# A minibinder for a Microbacteriaceae nucleoside triphosphate pyrophosphatase

Target sequence: MPNSSVPDSSVPDSSVRDPPVRDPPVRDSPVPSSPARHRHESPSPVAAPRSPMRLYLASTSPARLATLRAAGIEPIVVPSHVDEDAAVEAAAPLTPIKMVLLLARLKATAVLGPAIDGFVLGGDSVFELDGIVYGKPHLPEVARERWMLQRGRTGHLHSGHWLIDHRAGAVRGAVGDVATAGVTFASDITDHEIDAYVATGEPLEVAGAFTIDSLGAPFITSVDGDPHAVVGLSLSTLRSLLRQFDVSWPSLWNR

Starting binder, 84 residues: MTLEEYKEKVGKELEKILKKHFGDNVEIEGELFDSEVFGKPVAVIVPEGEITSEFVKEVVALGFTEVMTFKDSPEIDLYLAKED

The two are predicted to dock like this:
Amino acid sequence: MPNSSVPDSSVPDSSVRDPPVRDPPVRDSPVPSSPARHRHESPSPVAAPRSPMRLYLASTSPARLATLRAAGIEPIVVPSHVDEDAAVEAAAPLTPIKMVLLLARLKATAVLGPAIDGFVLGGDSVFELDGIVYGKPHLPEVARERWMLQRGRTGHLHSGHWLIDHRAGAVRGAVGDVATAGVTFASDITDHEIDAYVATGEPLEVAGAFTIDSLGAPFITSVDGDPHAVVGLSLSTLRSLLRQFDVSWPSLWNR
Amino acid sequence: MTLEEYKEKVGKELEKILKKHFGDNVEIEGELFDSEVFGKPVAVIVPEGEITSEFVKEVVALGFTEVMTFKDSPEIDLYLAKED
């Protein structure tokens, strides 16, 4: 019998109250009626002499890099040196959505310079459970506590994306969006399984303390929403952002 | 030009761009106001339908250099670059 003390906290998520900047979200209007799309795209002219589209990744996340590589894109990695805790503290209070957008923006902006000729992608991810935001555990005991908490529950992974058009060495615009997925964990995960997973080290440096496509996969029973958000980079979101600058996804294929 | 005069001029031009791209099928939630999170004036619009690259180019050229969309909301935030 693992549980003993009070399940509740007399102080629930109360520290967070929705900052009402755009609350409630405007919605419910009838679905947008018409997709003003479709026009007829001409085939590309033969052999336009263009350099491959460069994508700079302002992230040291192994998962984001691996996701791009699996999609045929070798990015130019430029580490950003953003103090994330300081930035969040200075901007508090933040909803999870605003937090990941702020941090993604700061990371992308921090790597700009005259040598950057192409698109810069920043990203950030947080795991949310019952309104409380969790980042990377970093330490085994923190990861273990996280797993004890999330076992049998559904949390949400929010991944922010910030894309800066820096072609020709200057900012020509930036767009951002967030991809979210609900992740449900098996209720019958044993303490031994948690300890063994934490001992691999895999959960220490990822938001939510899990991976969906590696050693953590057996402990996840469902994903609702954008499954790529779980790995920290939604390719469909990135494609949508690039389209706002008229960039075709295949122009990024360079592997 | 004062900040308030700049906001009024840009707001009028934004309305023209909105009408061009959406006609009457867009709501504007208020005037330009400073965003709590980004410290920049923001216009929140609610168009029916998706924005296009042409729309993005036009609002960027007007000075809305940062555009946020939200997959779970029809709201679109247009952030105006600050003048020094």

The site on this pyrophosphatase includes a strand running from Arg172 to Val178. Around it lie a helix bearing Ile97, Lys98, Leu101 and Arg105, the strand residue Trp162, and a stretch from Arg243 to Asp246 where another helix gives way to a loop. The binder's fourth strand pairs with the target's strand, and its second helix rests near target Gln244.

All structures and binding outcomes here are computed predictions, not measurements. Each candidate makes one edit to the running best, which at first is the starting binder.

## The paired strands and their surroundings

Candidate 1. Does Glu66Arg reduce how well the binder holds onto the target?

Result: Yes, the predicted hold is greatly reduced, and the starting binder remains the running best. Glu66, on the binder's fourth strand, lies against target Trp162 and Arg105 and forms a salt bridge with the latter. With arginine in its place, no reliable bound arrangement emerges. The likely cause is that a favorable charge pair becomes two positive side chains at close quarters.

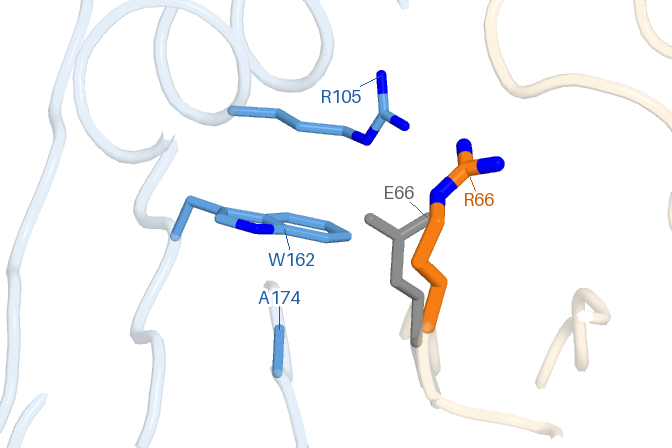
Glu66Arg laid onto the earlier design's pose, with the old side chain in gray, the new one in orange, and target Arg105, Trp162 and Ala174 in blue. In every panel, a dashed line is a polar contact in that particular model; the text follows the consensus of the predictions, so the two can differ.

Candidate 2. Would you expect Ser35Asp to loosen the binder's hold?

Result: No, it tightens the modelled hold, and the edit is carried forward. Ser35, on the binder's second strand, has no lasting contact with the target, whereas aspartate forms a salt bridge with target Lys98. The binder shifts: its Ser53 now rests against target Asp246 without their former hydrogen bond, and its Lys57 loses a salt bridge to the same residue. The new charge pair appears to outweigh those losses.

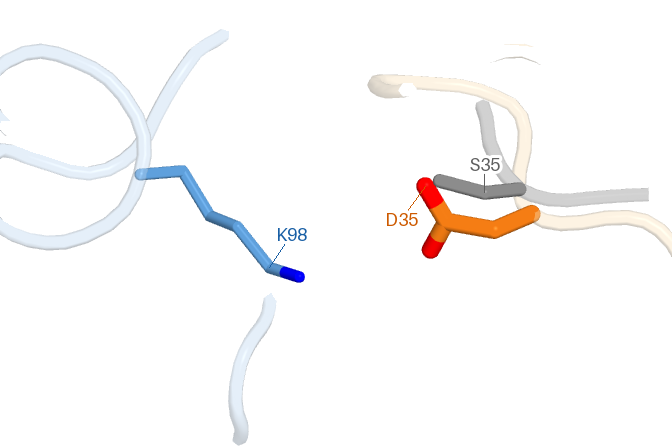
Ser35Asp, shown with target Lys98.

Candidate 3. In your assessment, does Val67Ile damage binding?

Result: It doesn't; predicted binding improves, and Ile67 joins Asp35 in the running best. Either residue at this fourth-strand position makes backbone hydrogen bonds with target Ala174 and Gly176. Isoleucine also reaches target Val175. It shares valine's branched, strand-friendly shape, so its extra carbon probably buries more nonpolar surface without disturbing the pairing.

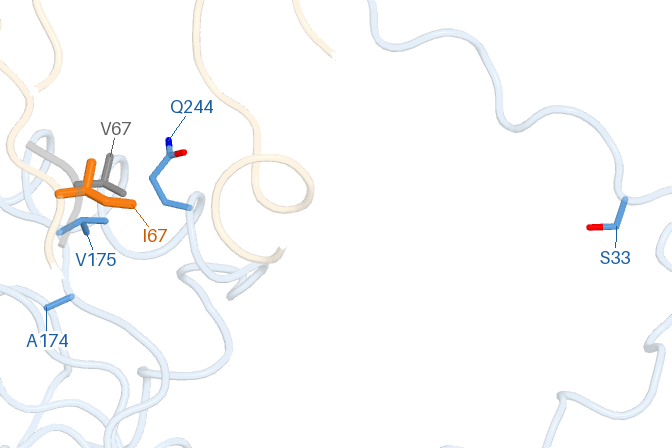
Val67Ile, shown with target Ser33, Ala174, Val175 and Gln244.

Candidate 4. Is the Phe70Ile variant a weaker or stronger partner for the target?

Result: Apparently neither, according to the prediction, so Phe70 stays. In the loop after the binder's fourth strand, phenylalanine touches target Ile97 and Leu101. Isoleucine loses Leu101 but keeps Ile97 and the backbone hydrogen bond to target Asp177. A smaller hydrophobic side chain seems sufficient here.

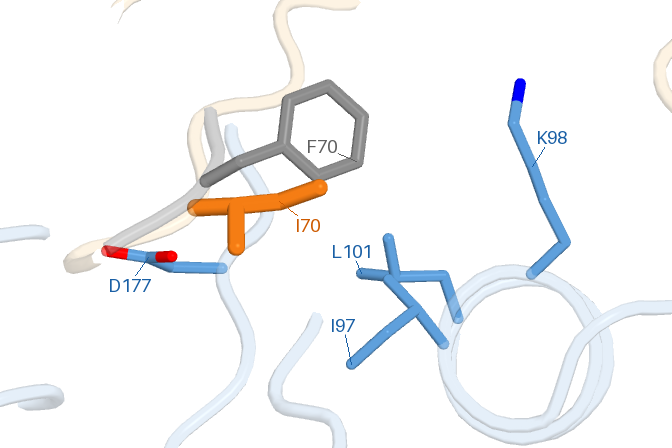
Phe70Ile, shown with target Ile97, Lys98, Leu101 and Asp177.

## The second helix and the periphery

Candidate 5. True or false: would the Ser53His variant outperform the running best?

Result: False, it is predicted to underperform by a wide margin. Ser53, on the binder's second helix, sits against target Gln244. Histidine instead meets target Phe245 and Asp246, and binder Phe70 loses touch with target Ile97. The ring may be too bulky for the close approach that serine allows.

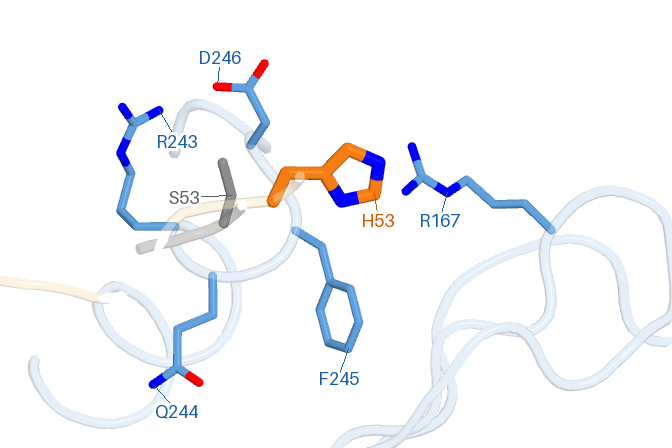
Ser53His, shown with target Arg167 and Arg243 through Asp246.

Candidate 6. Should we expect Ala43Pro to leave binding intact, or change it?

Result: Change it, for the worse, in the prediction. Neither residue at this position in the binder's third strand has a steady target contact. Elsewhere, binder Val37 leaves target Leu94, binder Lys40 moves away from target Arg105, and binder Ser53 picks up target Phe245. Proline restricts the backbone and lacks the amide hydrogen used in sheet pairing, so it may distort the strand and affect the interface indirectly.

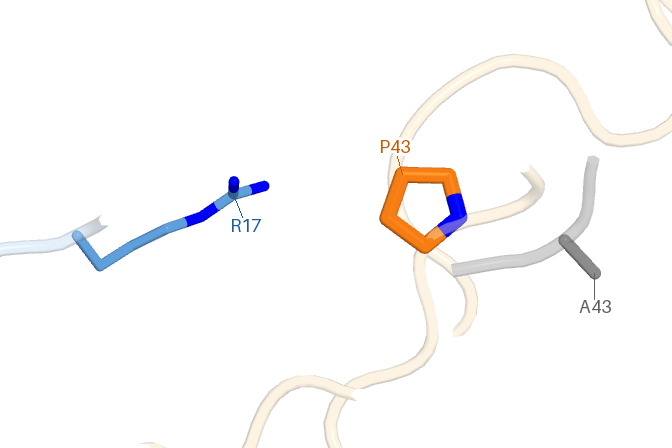
Ala43Pro, with the old binder laid onto the new pose and target Arg17 drawn.

Candidate 7. May I ask whether Glu75Ala reduces the binder's hold?

Result: Yes, the computed hold is reduced, and Glu75 stays. This binder loop position has no persistent target contact before or after the edit. Binder Ser53 does lose its contact with target Gln244, but the contacts do not explain how the edit brings that about.

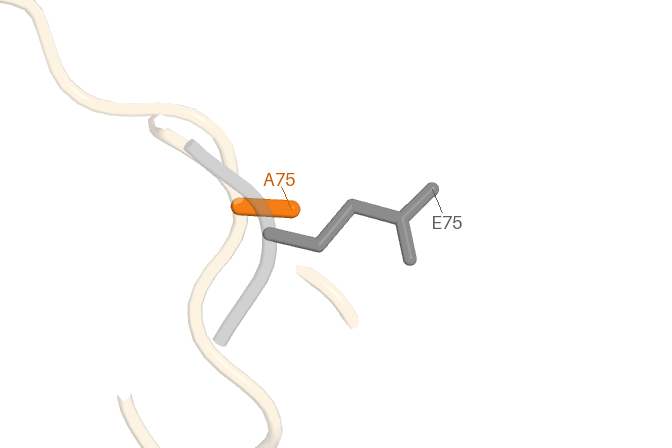
Glu75Ala, with no target residue near enough to be drawn.

Candidate 8. Would you expect Tyr79Asp to loosen the binder's hold?

Result: Yes, the predicted hold loosens sharply. Tyr79, on the binder's fifth strand, hydrogen-bonds to target Lys98. Aspartate could in principle pair with a lysine, but this short side chain finds no steady partner on the target. Binder Lys71 also loses its hydrogen bond to target Thr237, while binder Val56 gains contact with target Gln244. Beyond the lost bonds, replacing a large ring with a charged residue poorly suited to strands may unsettle the binder's sheet.

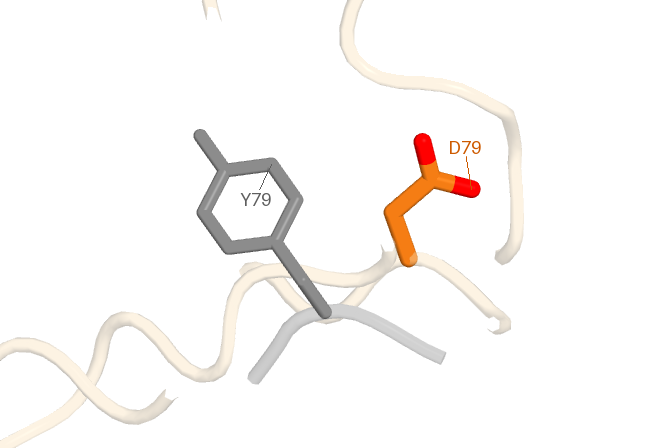
Tyr79Asp, with the old binder laid onto the new pose and no target residue close enough to draw.

Candidate 9. Would you judge that Pro47Val damages binding?

Result: It doesn't; predicted binding is stable, and without a gain the edit is not kept. Neither proline nor valine at this position in the binder's third strand engages the target, and the fold appears to accommodate both.

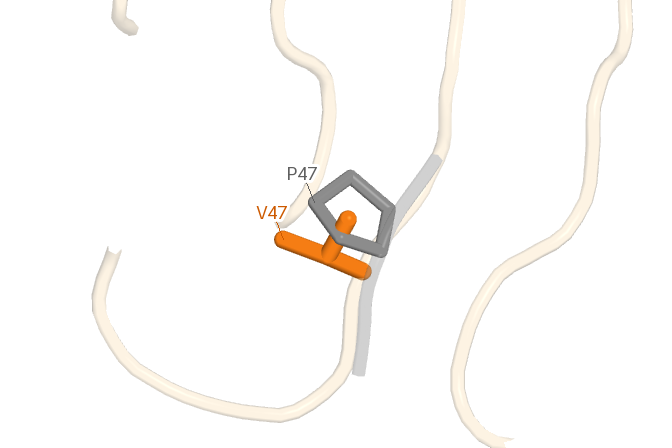
Pro47Val, with no target residue within drawing distance.

## The contact loops and the flanks of the site

Candidate 10. Is the Phe38Glu variant a weaker or stronger partner?

Result: Much weaker, it appears from the prediction. Phe38, in a binder loop, lies against target Leu102 and Arg105. Glutamate trades that packing for a salt bridge with Arg105. Binder Val37 also leaves target Leu94, and binder Asp77 and Tyr79 lose their polar links to target Lys98, although binder Lys71 gains hydrogen bonds to target Ser234 and Ser236. A complementary charge seems to be a poor substitute for the ring's broad surface.

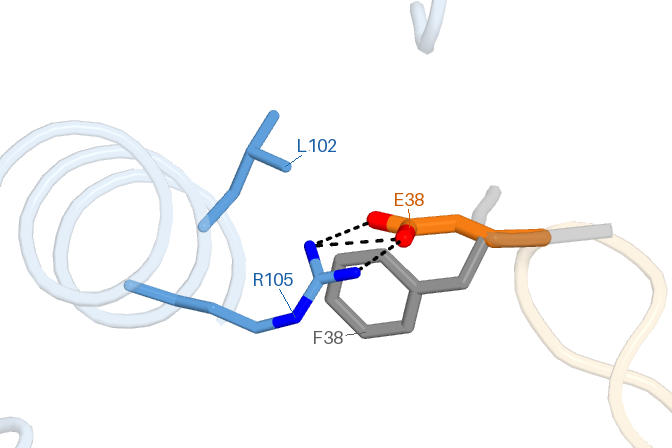
Phe38Glu, shown with target Leu102 and Arg105.

Candidate 11. True or false: would the Lys71Gly variant outperform the running best?

Result: True, it is predicted to outperform it, and Gly71 is carried forward with Asp35 and Ile67. This binder loop position keeps its backbone hydrogen bond to target Asp177 and gives up lysine's bond to target Thr237. The binder shifts, and its Asp77 and Tyr79 both release target Lys98. These losses do not explain an improvement. Glycine's flexibility may let the loop settle with less strain.

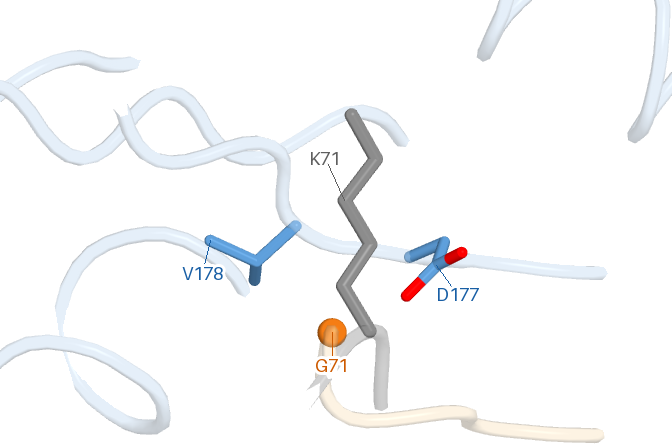
Lys71Gly, with the old binder laid onto the new pose and target Asp177 and Val178 drawn.

Candidate 12. Should we expect Val56Glu to leave binding intact, or change it?

Result: Change it, and the modelled change is much for the worse. Val56, on the binder's second helix, nestles against target Gln244, which glutamate only grazes. As the binder moves, its Ser53 leaves target Gln244 and Asp246, and its Val60 leaves target Gly173. New contacts elsewhere, including a restored salt bridge from binder Asp77 to target Lys98, do not compensate. A long, charged side chain probably keeps this helix face from seating.

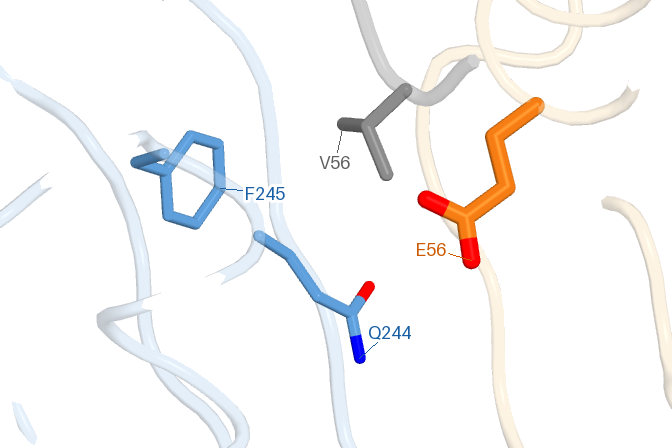
Val56Glu, shown with target Gln244 and Phe245.

Candidate 13. Does Tyr79Phe reduce how well the binder holds on?

Result: No, the predicted hold is about the same, and Tyr79 stays. In the running best this fifth-strand tyrosine no longer bonds to target Lys98, so removing its hydroxyl costs no direct contact. Binder Ser53 loses target Asp246 and binder Phe70 loses target Ile97, with little effect. Alongside Tyr79Asp, which is tested on an earlier running best, this suggests that the ring matters more than the hydroxyl.

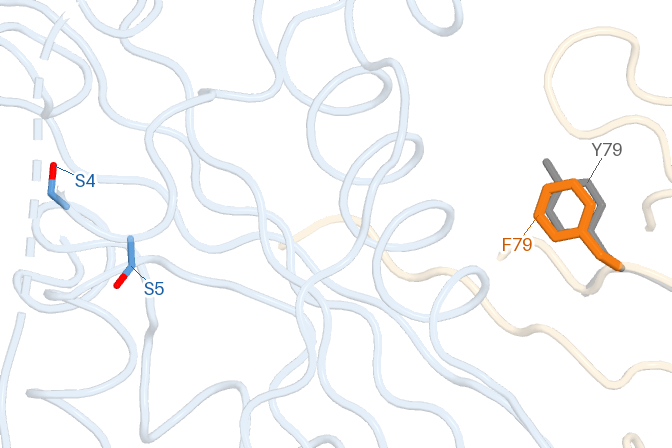
Tyr79Phe, shown with target Ser4 and Ser5.

Candidate 14. Would you expect Ser53Gln to loosen the binder's hold?

Result: Yes, the computed hold loosens a great deal. Serine's contacts with target Gln244 and Asp246 give way to a hydrogen bond from glutamine to the backbone of target Arg243. The binder shifts, and its Val60 comes away from target Gly173. Histidine and glutamine differ chemically but are both larger than serine, which points to limited room at this part of the second helix.

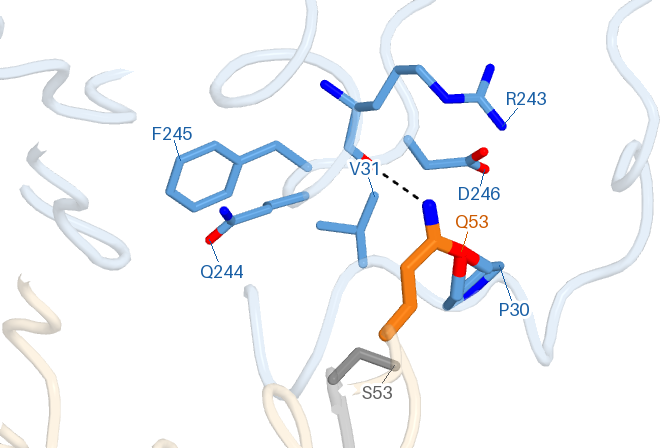
Ser53Gln, shown with target Pro30, Val31 and Arg243 through Asp246.

## Around target Arg105

Candidate 15. In your assessment, does Phe38Tyr damage binding?

Result: It doesn't; modelled binding is stable, and Phe38 is retained. In the running best, this loop phenylalanine rests on target Arg105. Tyrosine keeps that contact and adds target Leu102, while binder Ser53 loses target Asp246. The shared aromatic ring probably does the work, with no evident benefit from the hydroxyl.

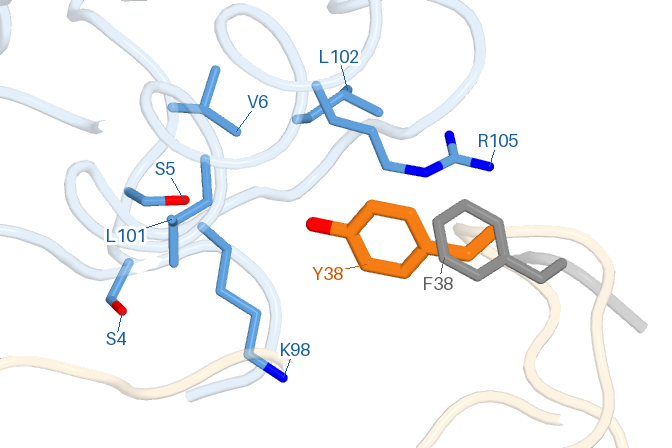
Phe38Tyr, shown with target residues including Lys98, Leu101, Leu102 and Arg105.

Candidate 16. Is the Phe38Arg variant a weaker or stronger partner?

Result: Far weaker, the prediction suggests. Arginine still lies against target Arg105, but now brings a positive charge close to it. The binder shifts, its Glu66 stops packing against Arg105, and its Ser53 leaves target Asp246. Repulsion may contribute, but glutamate also fares badly here while tyrosine is tolerated. A preference for an uncharged aromatic ring fits all three variants.

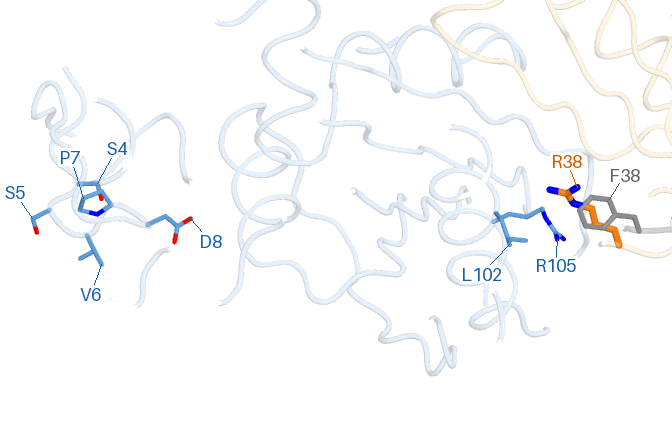
Phe38Arg, shown with target Leu102, Arg105 and Ser4 through Asp8.

Candidate 17. True or false: would the Ala81Gly variant outperform the running best?

Result: False, the two are predicted to tie, so Ala81 stays. Neither residue at this binder loop position has a lasting target contact, yet the binder moves. Its Tyr79 comes to rest on target Arg105 as its Phe38 and Lys40 withdraw. Binder Val56 gains target Phe245, while binder Ser53 loses target Asp246. The gains and losses may roughly cancel.

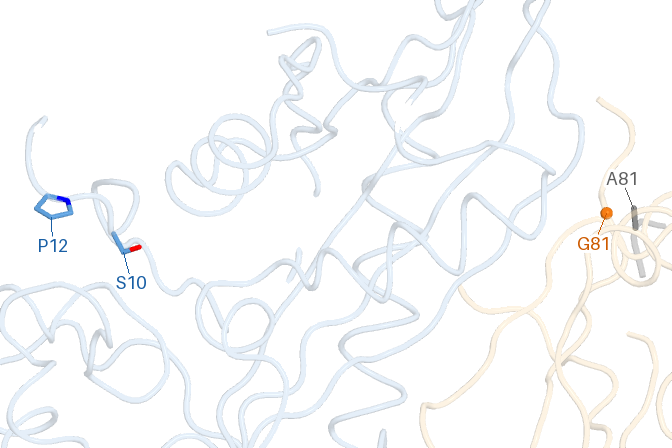
Ala81Gly, shown with target Ser10 and Pro12.

## The whole interface

The best design overall is candidate 11, which carries Ser35Asp, Val67Ile and Lys71Gly. It is predicted to bind far better than the starting binder, and its interface is modelled with confidence.

Final sequence: MTLEEYKEKVGKELEKILKKHFGDNVEIEGELFDDEVFGKPVAVIVPEGEITSEFVKEVVALGFTEIMTFGDSPEIDLYLAKED

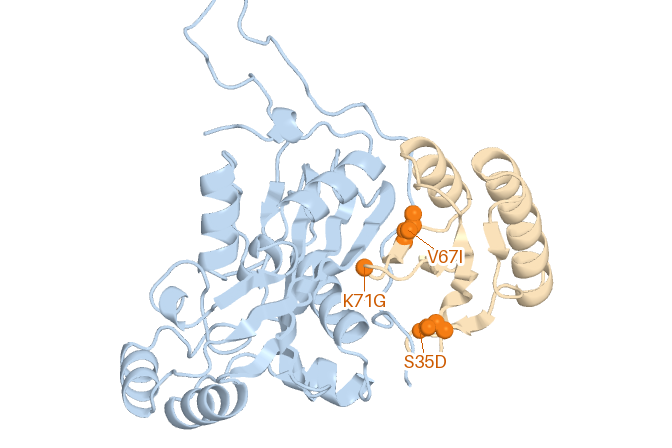
The final complex, with the target in pale blue, the binder in pale orange, and the edits Ser35Asp, Val67Ile and Lys71Gly as orange spheres.

The predictions favor a binder that pairs a strand with the target's own. Binder Thr65, Ile67 and Thr69 make backbone hydrogen bonds along target Ala174 to Gly176, and isoleucine is preferred to valine at 67, probably because it reaches target Val175. In the following loop, phenylalanine or isoleucine serves at 70 against target Ile97, and glycine is preferred to lysine at 71, where the backbone bonds to target Asp177.

Facing the target's positively charged helix, they favor both acids and a ring. Binder Asp35 pairs with target Lys98 when introduced, although that bridge is not among the final design's steady contacts. Binder Glu66 pairs with target Arg105 and, with binder Met68, covers target Trp162. Binder position 38 does best with phenylalanine or tyrosine. Near target Gln244, the preference is for a small residue at binder position 53 and a compact nonpolar one at 56.

The predictions disfavor arginine at binder position 66, either charge at 38, larger side chains at 53 and glutamate at 56. They also disfavor proline at 43, alanine at 75 and aspartate in place of the ring at 79, even though none of these positions steadily touches the target in the final design. A new salt bridge or hydrogen bond is not expected to help at this site when it comes at the cost of close packing.